The target was a bacterial transcriptional activator domain-containing protein from Lachnospiraceae bacterium MD335.

Target sequence: MGRDPKWKKFAELTARCYKEAENGNTLNACWNDAFNALMDVIMQERAADSGFARELGDLEQLTDFKFNIVGVVLDYFDRLWQVGDYQTICTNGDRIISAFDWRVESSSAIRLRVVNALMKLGRRDAAVAYCMEWMKAEPEDVNAVMTKEALLTDTEEDS

Starting minibinder sequence: MSLLFEDGFSEEEAEEWKEENKELVEEKLEELQEKYPKFFSKDNKSIFDDFLFTKYLIYQAKK

Folding the sequences together gives this model.
């Protein structure tokens, strides 16, 4: 599974992404390509098997833990945040969240990044609505309630 | 689970912010413990720090 040609592109792109990051490259192109390569693998496998890897963590087991896929995904969104591409966080956050069932693990690490991107875009009402949809989709996830209530709690420094 | 955006994060600023907002957030957390007892249990001592940190991240995103 980890030596499958479908994973080769993802592996090569992620290795390049981390090497370029060590060299101070601030461009997002390789990170976007790595994320799209991951989504392409998921799409191809789902076309042949609709039950393929219904949890994000299943992908790591299928690759015999040769890839820290969760870590790569989070580093990608953190890179988008670093360069100020908040809209792509929202768009691609929705893509990866929609790809899995999230019955075993929480989507909160990704969803909080989307919420904060919405806030950076000045869309507080959309961020609250996003948390309400999150509560419906993952009713056992305390992070959805916590994030919604944090958005609604005014502090002295909030406008 | 990690809620951190490591670039731009200041541990000193986050700690100061938590102290400035602690009493207000603690009152809210008590309300949430009544409203959502399933999630905000008194036996979960880290939930208060998680709530404070989540609020800090949202404040930083708005800033």
């Amino acid at each position: 599974m980890g030596r499958d040609p479908k994973w080769k592109k993802f592996a090569e792109l992620t290795a390049r992404c981390y090497k370029e990051a060590e060299n101070g490259n601030t461009l997002n192109a390789c990170w976007n390509d790595a994320f799209n390569a991951l989504m392409d693998v998921i799409m191809q496998e789902r076309a042949a098997d609709s039950g393929f890897a219904r949890e994000l963590g299943d992908l790591e087991q299928l690759t015999d833990f040769k890839f820290n896929i969760v870590g790569v995904v989070l580093d990608y969104f953190d890179r988008l945040w670093q360069v100020g591409d908040y809209q792509t966080i929202c768009t691609n956050g929705d893509r990866i969240i929609s790809a899995f069932d999230w019955r075993v693990e929480s989507s909160s690490a990704i969803r909080l990044r989307v919420v904060n991107a919405l806030m950076k875009l000045g869309r507080r009402d959309a961020a609250v609505a996003y948390c309400m949809e999150w509560m419906k989709a993952e009713p056992e996830d305390v992070n959805a309630v916590m994030t919604k209530e944090a958005l609604l709690t005014d502090t002295e420094e909030d406008s | 689970m990690s809620l951190l955006f490591e670039d731009g994060f200041s541990e000193e600023e986050a700690e100061e912010w938590k102290e400035e907002n602690k009493e207000l957030v603690e009152e809210k957390l008590e309300e949430l413990q009544e409203k959502y007892p399933k999630f905000f249990s008194k036996d979960n001592k880290s939930i208060f720090d998680d709530f404070l940190f989540t609020k800090y991240l949202i404040y930083q995103a708005k800033k």

All structures and binding changes were computed rather than measured, and reflect how a prediction model rated each variant's interface.

The first design combined p.Phe51Leu, p.Lys55Met and p.Ile58Ala in the binder's second helix. Phe51 had rested on target Met146, Glu149 and Ala150, and Ile58 on Ala150 and Leu151. Lys55 had touched target Ala150 and Thr155, hydrogen-bonded to the backbone of Ala150 and Thr153, and formed a salt bridge with Asp158. The design was predicted to bind about as tightly as its parent, the starting sequence, which was retained. In a shifted pose, Leu51 met target Met146 and Ala150, Met55 met Ala150 and Thr153, and Ala58 met Leu151. Continued nonpolar cover of this patch may have offset the lost polar bonds.

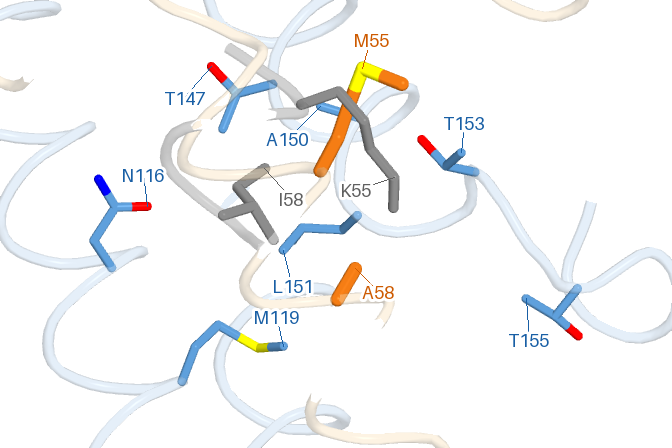
Substitutions p.Lys55Met and p.Ile58Ala near target Ala150, Leu151 and Thr153, with old side chains gray, new ones orange and target residues blue. Each close-up shows one of several predicted models, with close polar atoms joined by dashes; only those that persist from model to model count as bonds in the text.

The second design carried p.Leu57Asp and p.Lys62Glu. In the second helix, Leu57 had grazed target Leu112 and Asn116, and Lys62 had lain against target Met119. This variant was expected to be a far weaker binder and was dropped. It could not be placed reliably on the target. Added negative charge may have suited the target's acidic tail poorly, but neither substitution was tested alone.

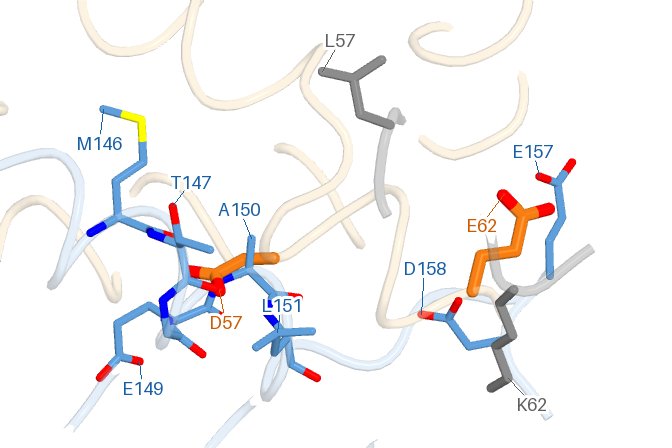
Substitutions p.Lys62Glu and p.Leu57Asp, overlaid on the parent's pose, with target Glu149, Leu151, Glu157 and Asp158.

Next came p.Leu4Arg in the binder's opening loop and p.Trp17Phe in its first helix. Leu4 had only brushed target Asp78 and Arg113, as Trp17 had brushed target Thr155 and Glu157. The design was predicted to bind more tightly and became the parent. Arg4 remained in faint contact with Asp78, and Phe17 with Thr155. Arginine near aspartate could have supplied some attraction, but such marginal contacts did not explain the gain or show which substitution mattered.

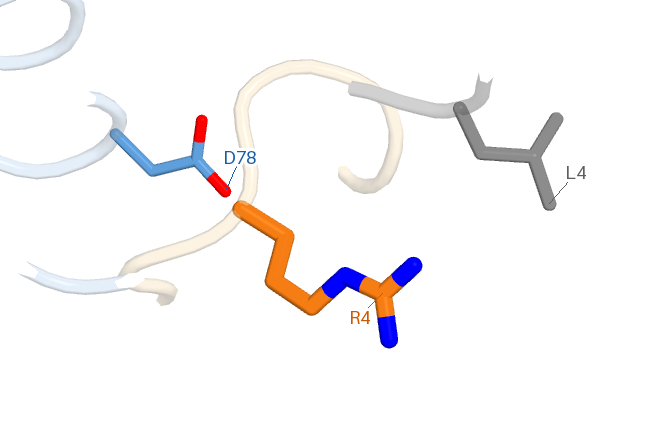
Substitution p.Leu4Arg near target Asp78, with the earlier binder overlaid on the new pose.

Two loop positions changed with p.Leu3Met and p.Lys38Phe. Binder Leu3 had leaned on target Trp31, while Lys38 had formed a salt bridge with target Glu140. Much weaker binding was predicted, and the parent stood. No dependable pose emerged, so losing the charge pair and losing leucine's branched shape both remained possible causes.

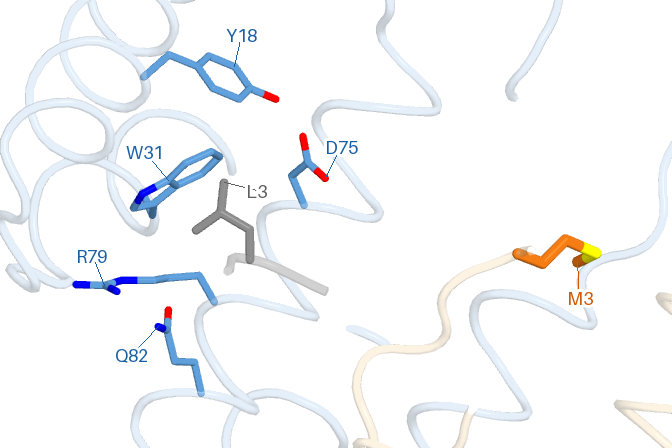
Substitution p.Leu3Met, overlaid on the parent's pose, with target Tyr18, Trp31 and Arg79.

The single substitution p.Thr54Ile altered a second-helix residue that had sat against target Met146 and Thr147. The result was expected to be a stronger binder and was carried forward as the parent. Ile54 kept the contact with Thr147 and reached target Leu112, while binder Phe5 gained a contact with target Asn116. Isoleucine is branched like threonine, but larger and without a hydroxyl, so it probably spanned the nonpolar surface between two target helices better.

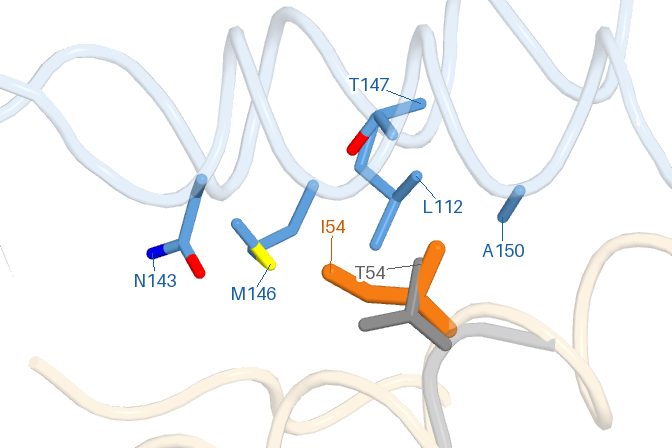
Substitution p.Thr54Ile among target Leu112, Asn143, Met146, Thr147 and Ala150.

In p.Lys62Arg, the binder lysine beside target Met119 was exchanged for another basic residue. This design was predicted to bind far more weakly and was set aside. Its position on the target was uncertain, leaving no contacts to interpret. Positive charge alone was apparently insufficient here, and arginine's broad guanidinium group may have fitted less well than lysine's compact tip.

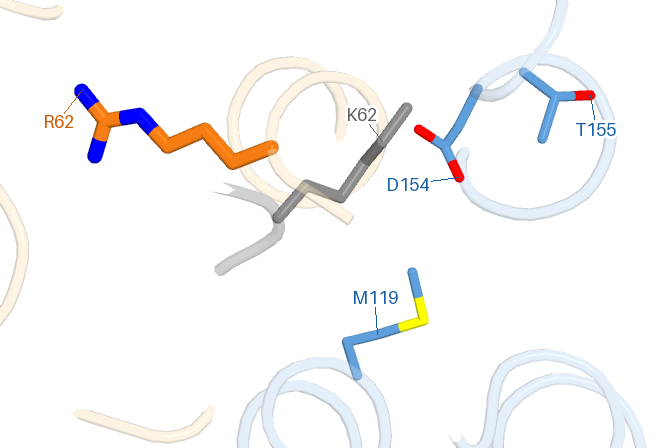
Substitution p.Lys62Arg, overlaid on the parent's pose, with target Met119, Asp154 and Thr155.

Another design joined p.Leu3Phe, p.Asp7Glu and p.Ile58Ala. In this parent, Leu3 lay on target Leu112, Asp7 skimmed target Asp78, Trp81 and Gln82, and Ile58 covered target Ala150 and Leu151. A much weaker binder was expected, and the substitutions were discarded. The complex could not be modelled with confidence. Because Ala58 had been tolerated in the first design, suspicion fell on the loop changes, perhaps the bulky ring at position 3.

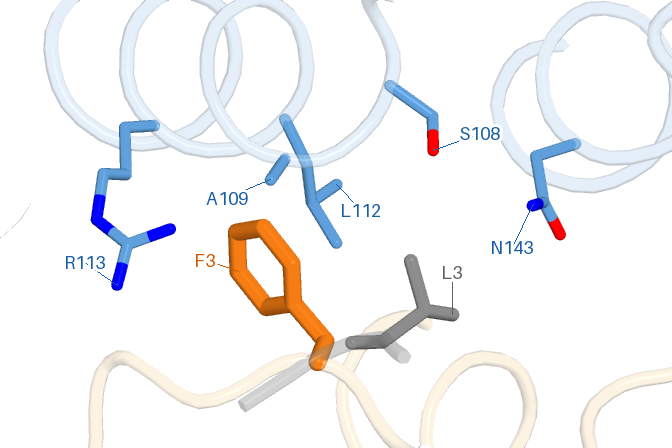
Substitution p.Leu3Phe, overlaid on the parent's pose, with target Ala109, Leu112 and Arg113.

The pair p.Gly8Leu and p.Leu57Phe enlarged a loop glycine with no lasting target contact and a leucine that now rested on target Leu112. Predicted binding was essentially unchanged, so the parent was kept. Leu8 touched target Gln82, and Phe57 spread across target Leu112, Arg113 and Asn116, with a backbone hydrogen bond to Asn116. Losses elsewhere may have cancelled these gains, including binder Arg4's backbone hydrogen bond to Arg113 and binder Phe5's contact with Asn116.

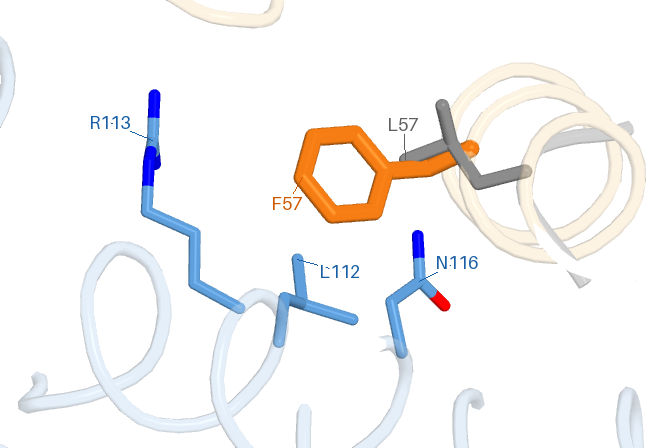
Substitution p.Leu57Phe beside target Leu112, Arg113 and Asn116.

Both binder helices were altered by p.Leu32Arg and p.Lys55Ser. Leu32 had nestled against target Met146 and Glu149, while Lys55 had touched target Ala150 and paired with Glu157. The variant was predicted to bind far more weakly and went no further. It gave no trustworthy pose. Arginine may have brought unwelcome charge beside Met146, and serine was probably too short to cover Ala150 as lysine or methionine had.

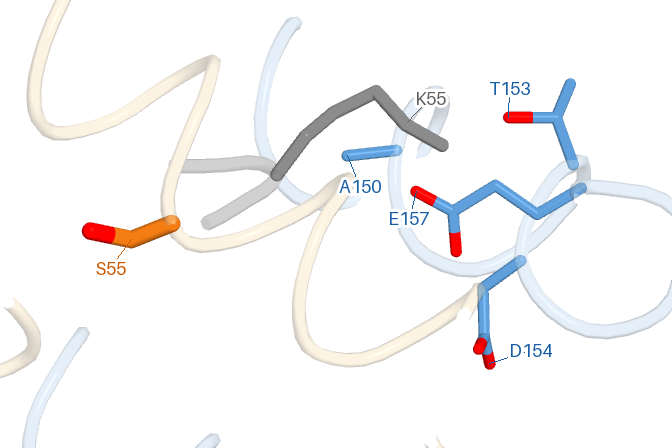
Substitution p.Lys55Ser, overlaid on the parent's pose, with target Ala150, Thr153 and Glu157.

With p.Glu20Asn, the binder's first helix lost a charge at a position that had no stable target partner. The design was expected to be a weaker binder and was not adopted. Asn20 found no partner either, and the scattered contact changes elsewhere did not explain the decline. Asparagine's low helix propensity was one possible cause.

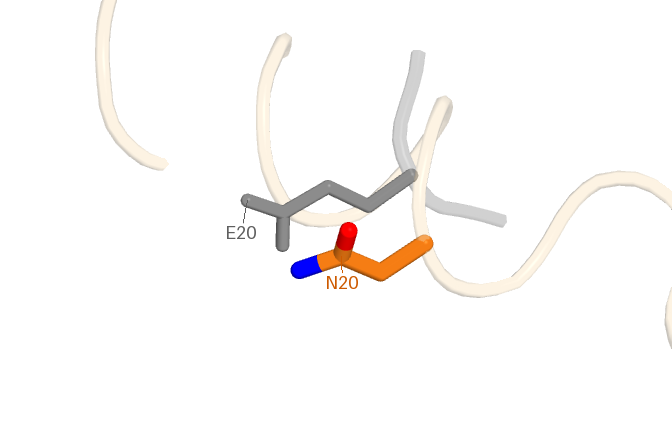
Substitution p.Glu20Asn, with no target residue near enough to be drawn.

In the same helix, p.Phe17Ile and p.Asn21Thr replaced two residues that made no consistent contact with the target. The prediction was for much weaker binding, leaving the parent in place. Neither new residue engaged the target, but the binder's opening loop lost contacts with target Arg113 and Asn116. Two beta-branched side chains might have disturbed the helix and, indirectly, the loop, although the contacts established no such link.

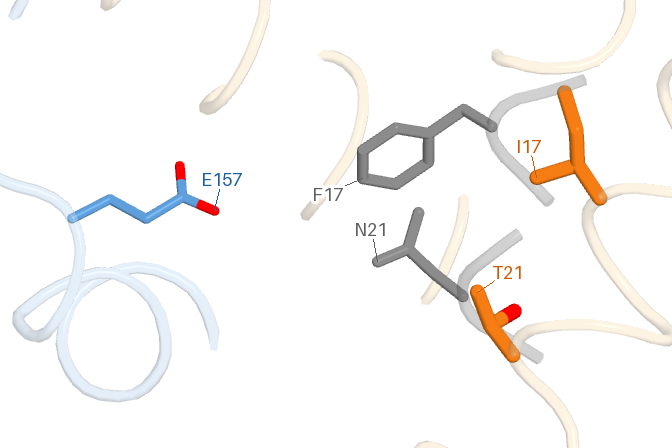
Substitutions p.Asn21Thr and p.Phe17Ile, with target Glu157.

The substitution p.Gly8Leu was then made alone, at the loop glycine that lacked a regular target partner. The design was predicted to bind about as tightly as the parent, which it did not replace. Leu8 settled on target Asp78, Trp81 and Gln82, but binder Phe5, Leu32 and Leu57 lost contacts with target Asn116, Met146 and Leu112, respectively. The added side chain seemed to redistribute the packing without improving it.

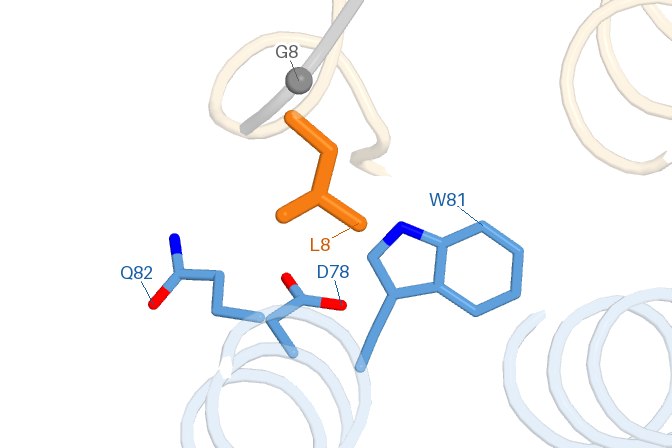
Substitution p.Gly8Leu beside target Asp78, Trp81 and Gln82.

Small hydroxyl-bearing residues entered through p.Arg4Thr, p.Ile58Thr and p.Ala61Ser. Arg4 had made a backbone hydrogen bond to target Arg113, Ile58 had covered target Ala150 and Leu151, and Ala61 had touched target Asn116. This combination was expected to be a far weaker binder and was rejected. The binder shifted and Thr4 disengaged. Thr58 only grazed target Met119, Ala150 and Leu151, and Ser61 just reached Met119. Polar groups probably suited that nonpolar patch poorly, though the loop change could also have contributed.

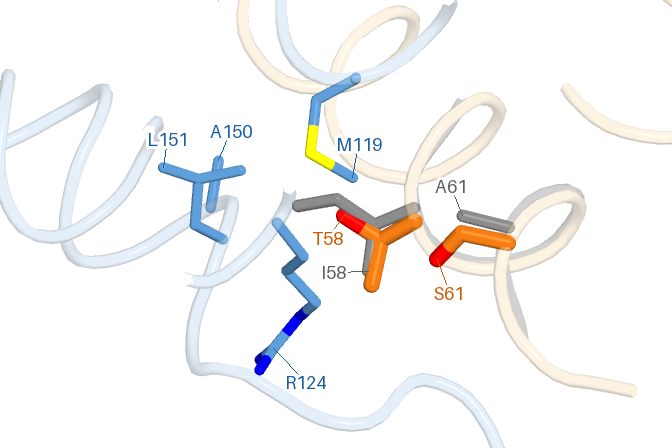
Substitutions p.Ile58Thr and p.Ala61Ser near target Met119, Ala150 and Leu151, with the earlier binder overlaid on the new pose.

The next design coupled p.Gln33Glu with the reversion p.Ile54Thr. Gln33, in the first helix, had no persistent target contact, whereas Ile54 had bridged target Leu112 and Thr147. The design was predicted to bind much more weakly, and the parent remained. Glu33 stayed out of the interface, and Thr54 touched target Thr147 and Ala150. Neither Thr54 nor binder Leu57 now reached Leu112. This agreed with the earlier benefit of isoleucine, although the new charge at position 33 may have added to the loss.

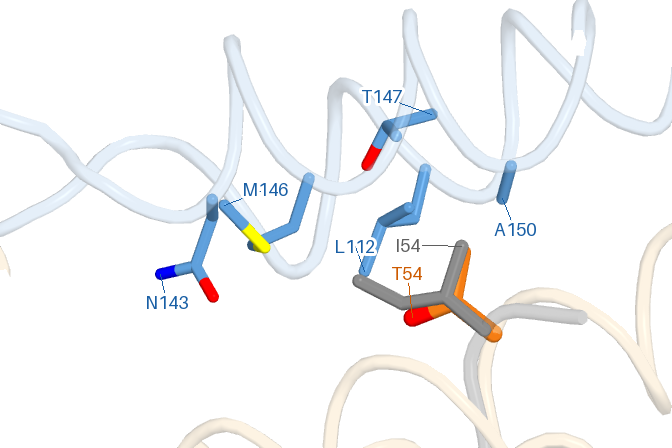
Substitution p.Ile54Thr among target Leu112, Met146, Thr147 and Ala150.

The substitutions p.Arg4Lys, p.Leu57Glu and p.Lys62Val came together. Arg4 had hydrogen-bonded through the backbone to target Arg113, while Leu57 and Lys62 had rested on target Leu112 and Met119, respectively. A far weaker binder was expected, and none was kept. In an altered pose, Lys4 had no firm contact, Glu57 merely brushed target Asn116, and Val62 still met Met119. A carboxylate was probably a poor partner for Leu112, but replacing Lys62 had already proved costly alone, so the cause was unresolved.

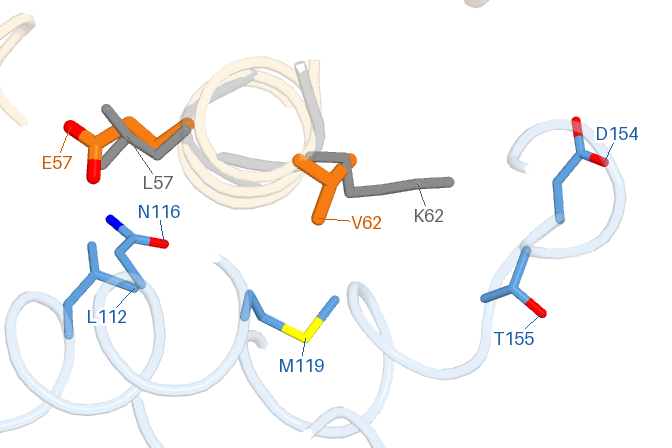
Substitutions p.Lys62Val and p.Leu57Glu near target Leu112, Asn116 and Met119.

Three previously tried substitutions were regrouped as p.Lys55Met, p.Leu57Phe and p.Ile58Ala. Lys55 had touched target Ala150 and formed a salt bridge with Glu157, Leu57 had lain on target Leu112, and Ile58 on target Ala150 and Leu151. The design was predicted to bind more tightly and replaced the parent. Met55 met target Ala150 and Thr153, Ala58 stayed on Ala150, and Phe57 reached target Trp81, Leu112, Arg113 and Asn116. The binder's opening loop gained contacts with target Leu74, Asp78 and Arg113, while polar bonds to target Lys148 and Glu149 were lost elsewhere. A smaller residue at 58 may have let the neighboring ring seat better, but no substitution could be credited alone.

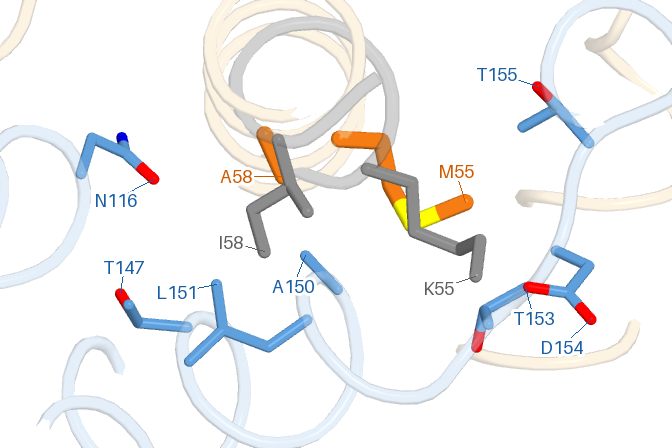
Substitutions p.Lys55Met and p.Ile58Ala with target Asn116, Ala150, Leu151 and Thr153.

This design was the best overall and was predicted to bind far more tightly than the start. It carried p.Leu4Arg, p.Trp17Phe, p.Thr54Ile, p.Lys55Met, p.Leu57Phe and p.Ile58Ala.

Final sequence: MSLRFEDGFSEEEAEEFKEENKELVEEKLEELQEKYPKFFSKDNKSIFDDFLFIMYFAYQAKK

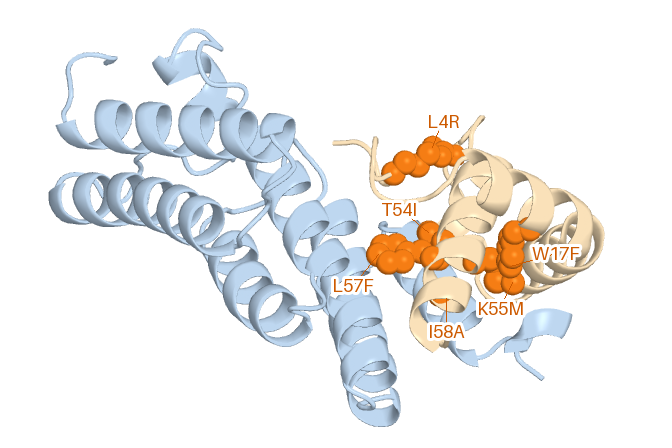
The whole final complex, with the target pale blue, the binder pale orange and side chains that differ from the start shown as orange spheres.

Taken together, the predictions favored a nonpolar face on the binder's second helix, spanning target Leu112 and the stretch from Met146 to Ala150. Isoleucine at 54 had the clearest support, while Met55, Phe57 and Ala58 were favored as a set. Binder Leu32, Tyr36, Phe39, Phe40, Ile47 and Phe51 extended the hydrophobic cover over target Val142, Val145 and Met146. Binder Met1, Leu3 and Phe5 lay along the target helices bearing Leu74, Trp81 and Arg113. Lysine was preferred at 62, where it ended up hydrogen-bonded to the backbone of target Ala150, Leu151 and Thr153.

The predictions argued directly against arginine at binder position 62 and asparagine at 20. Less certainly, because these changes came in groups, they disfavored acidic residues at 57, charge at 32, small polar residues at 55, 58 and 61, and the replacements tried for Leu3, Arg4, Phe17 and Lys38. Extra contact alone, as with leucine at 8, brought no expected gain in binding.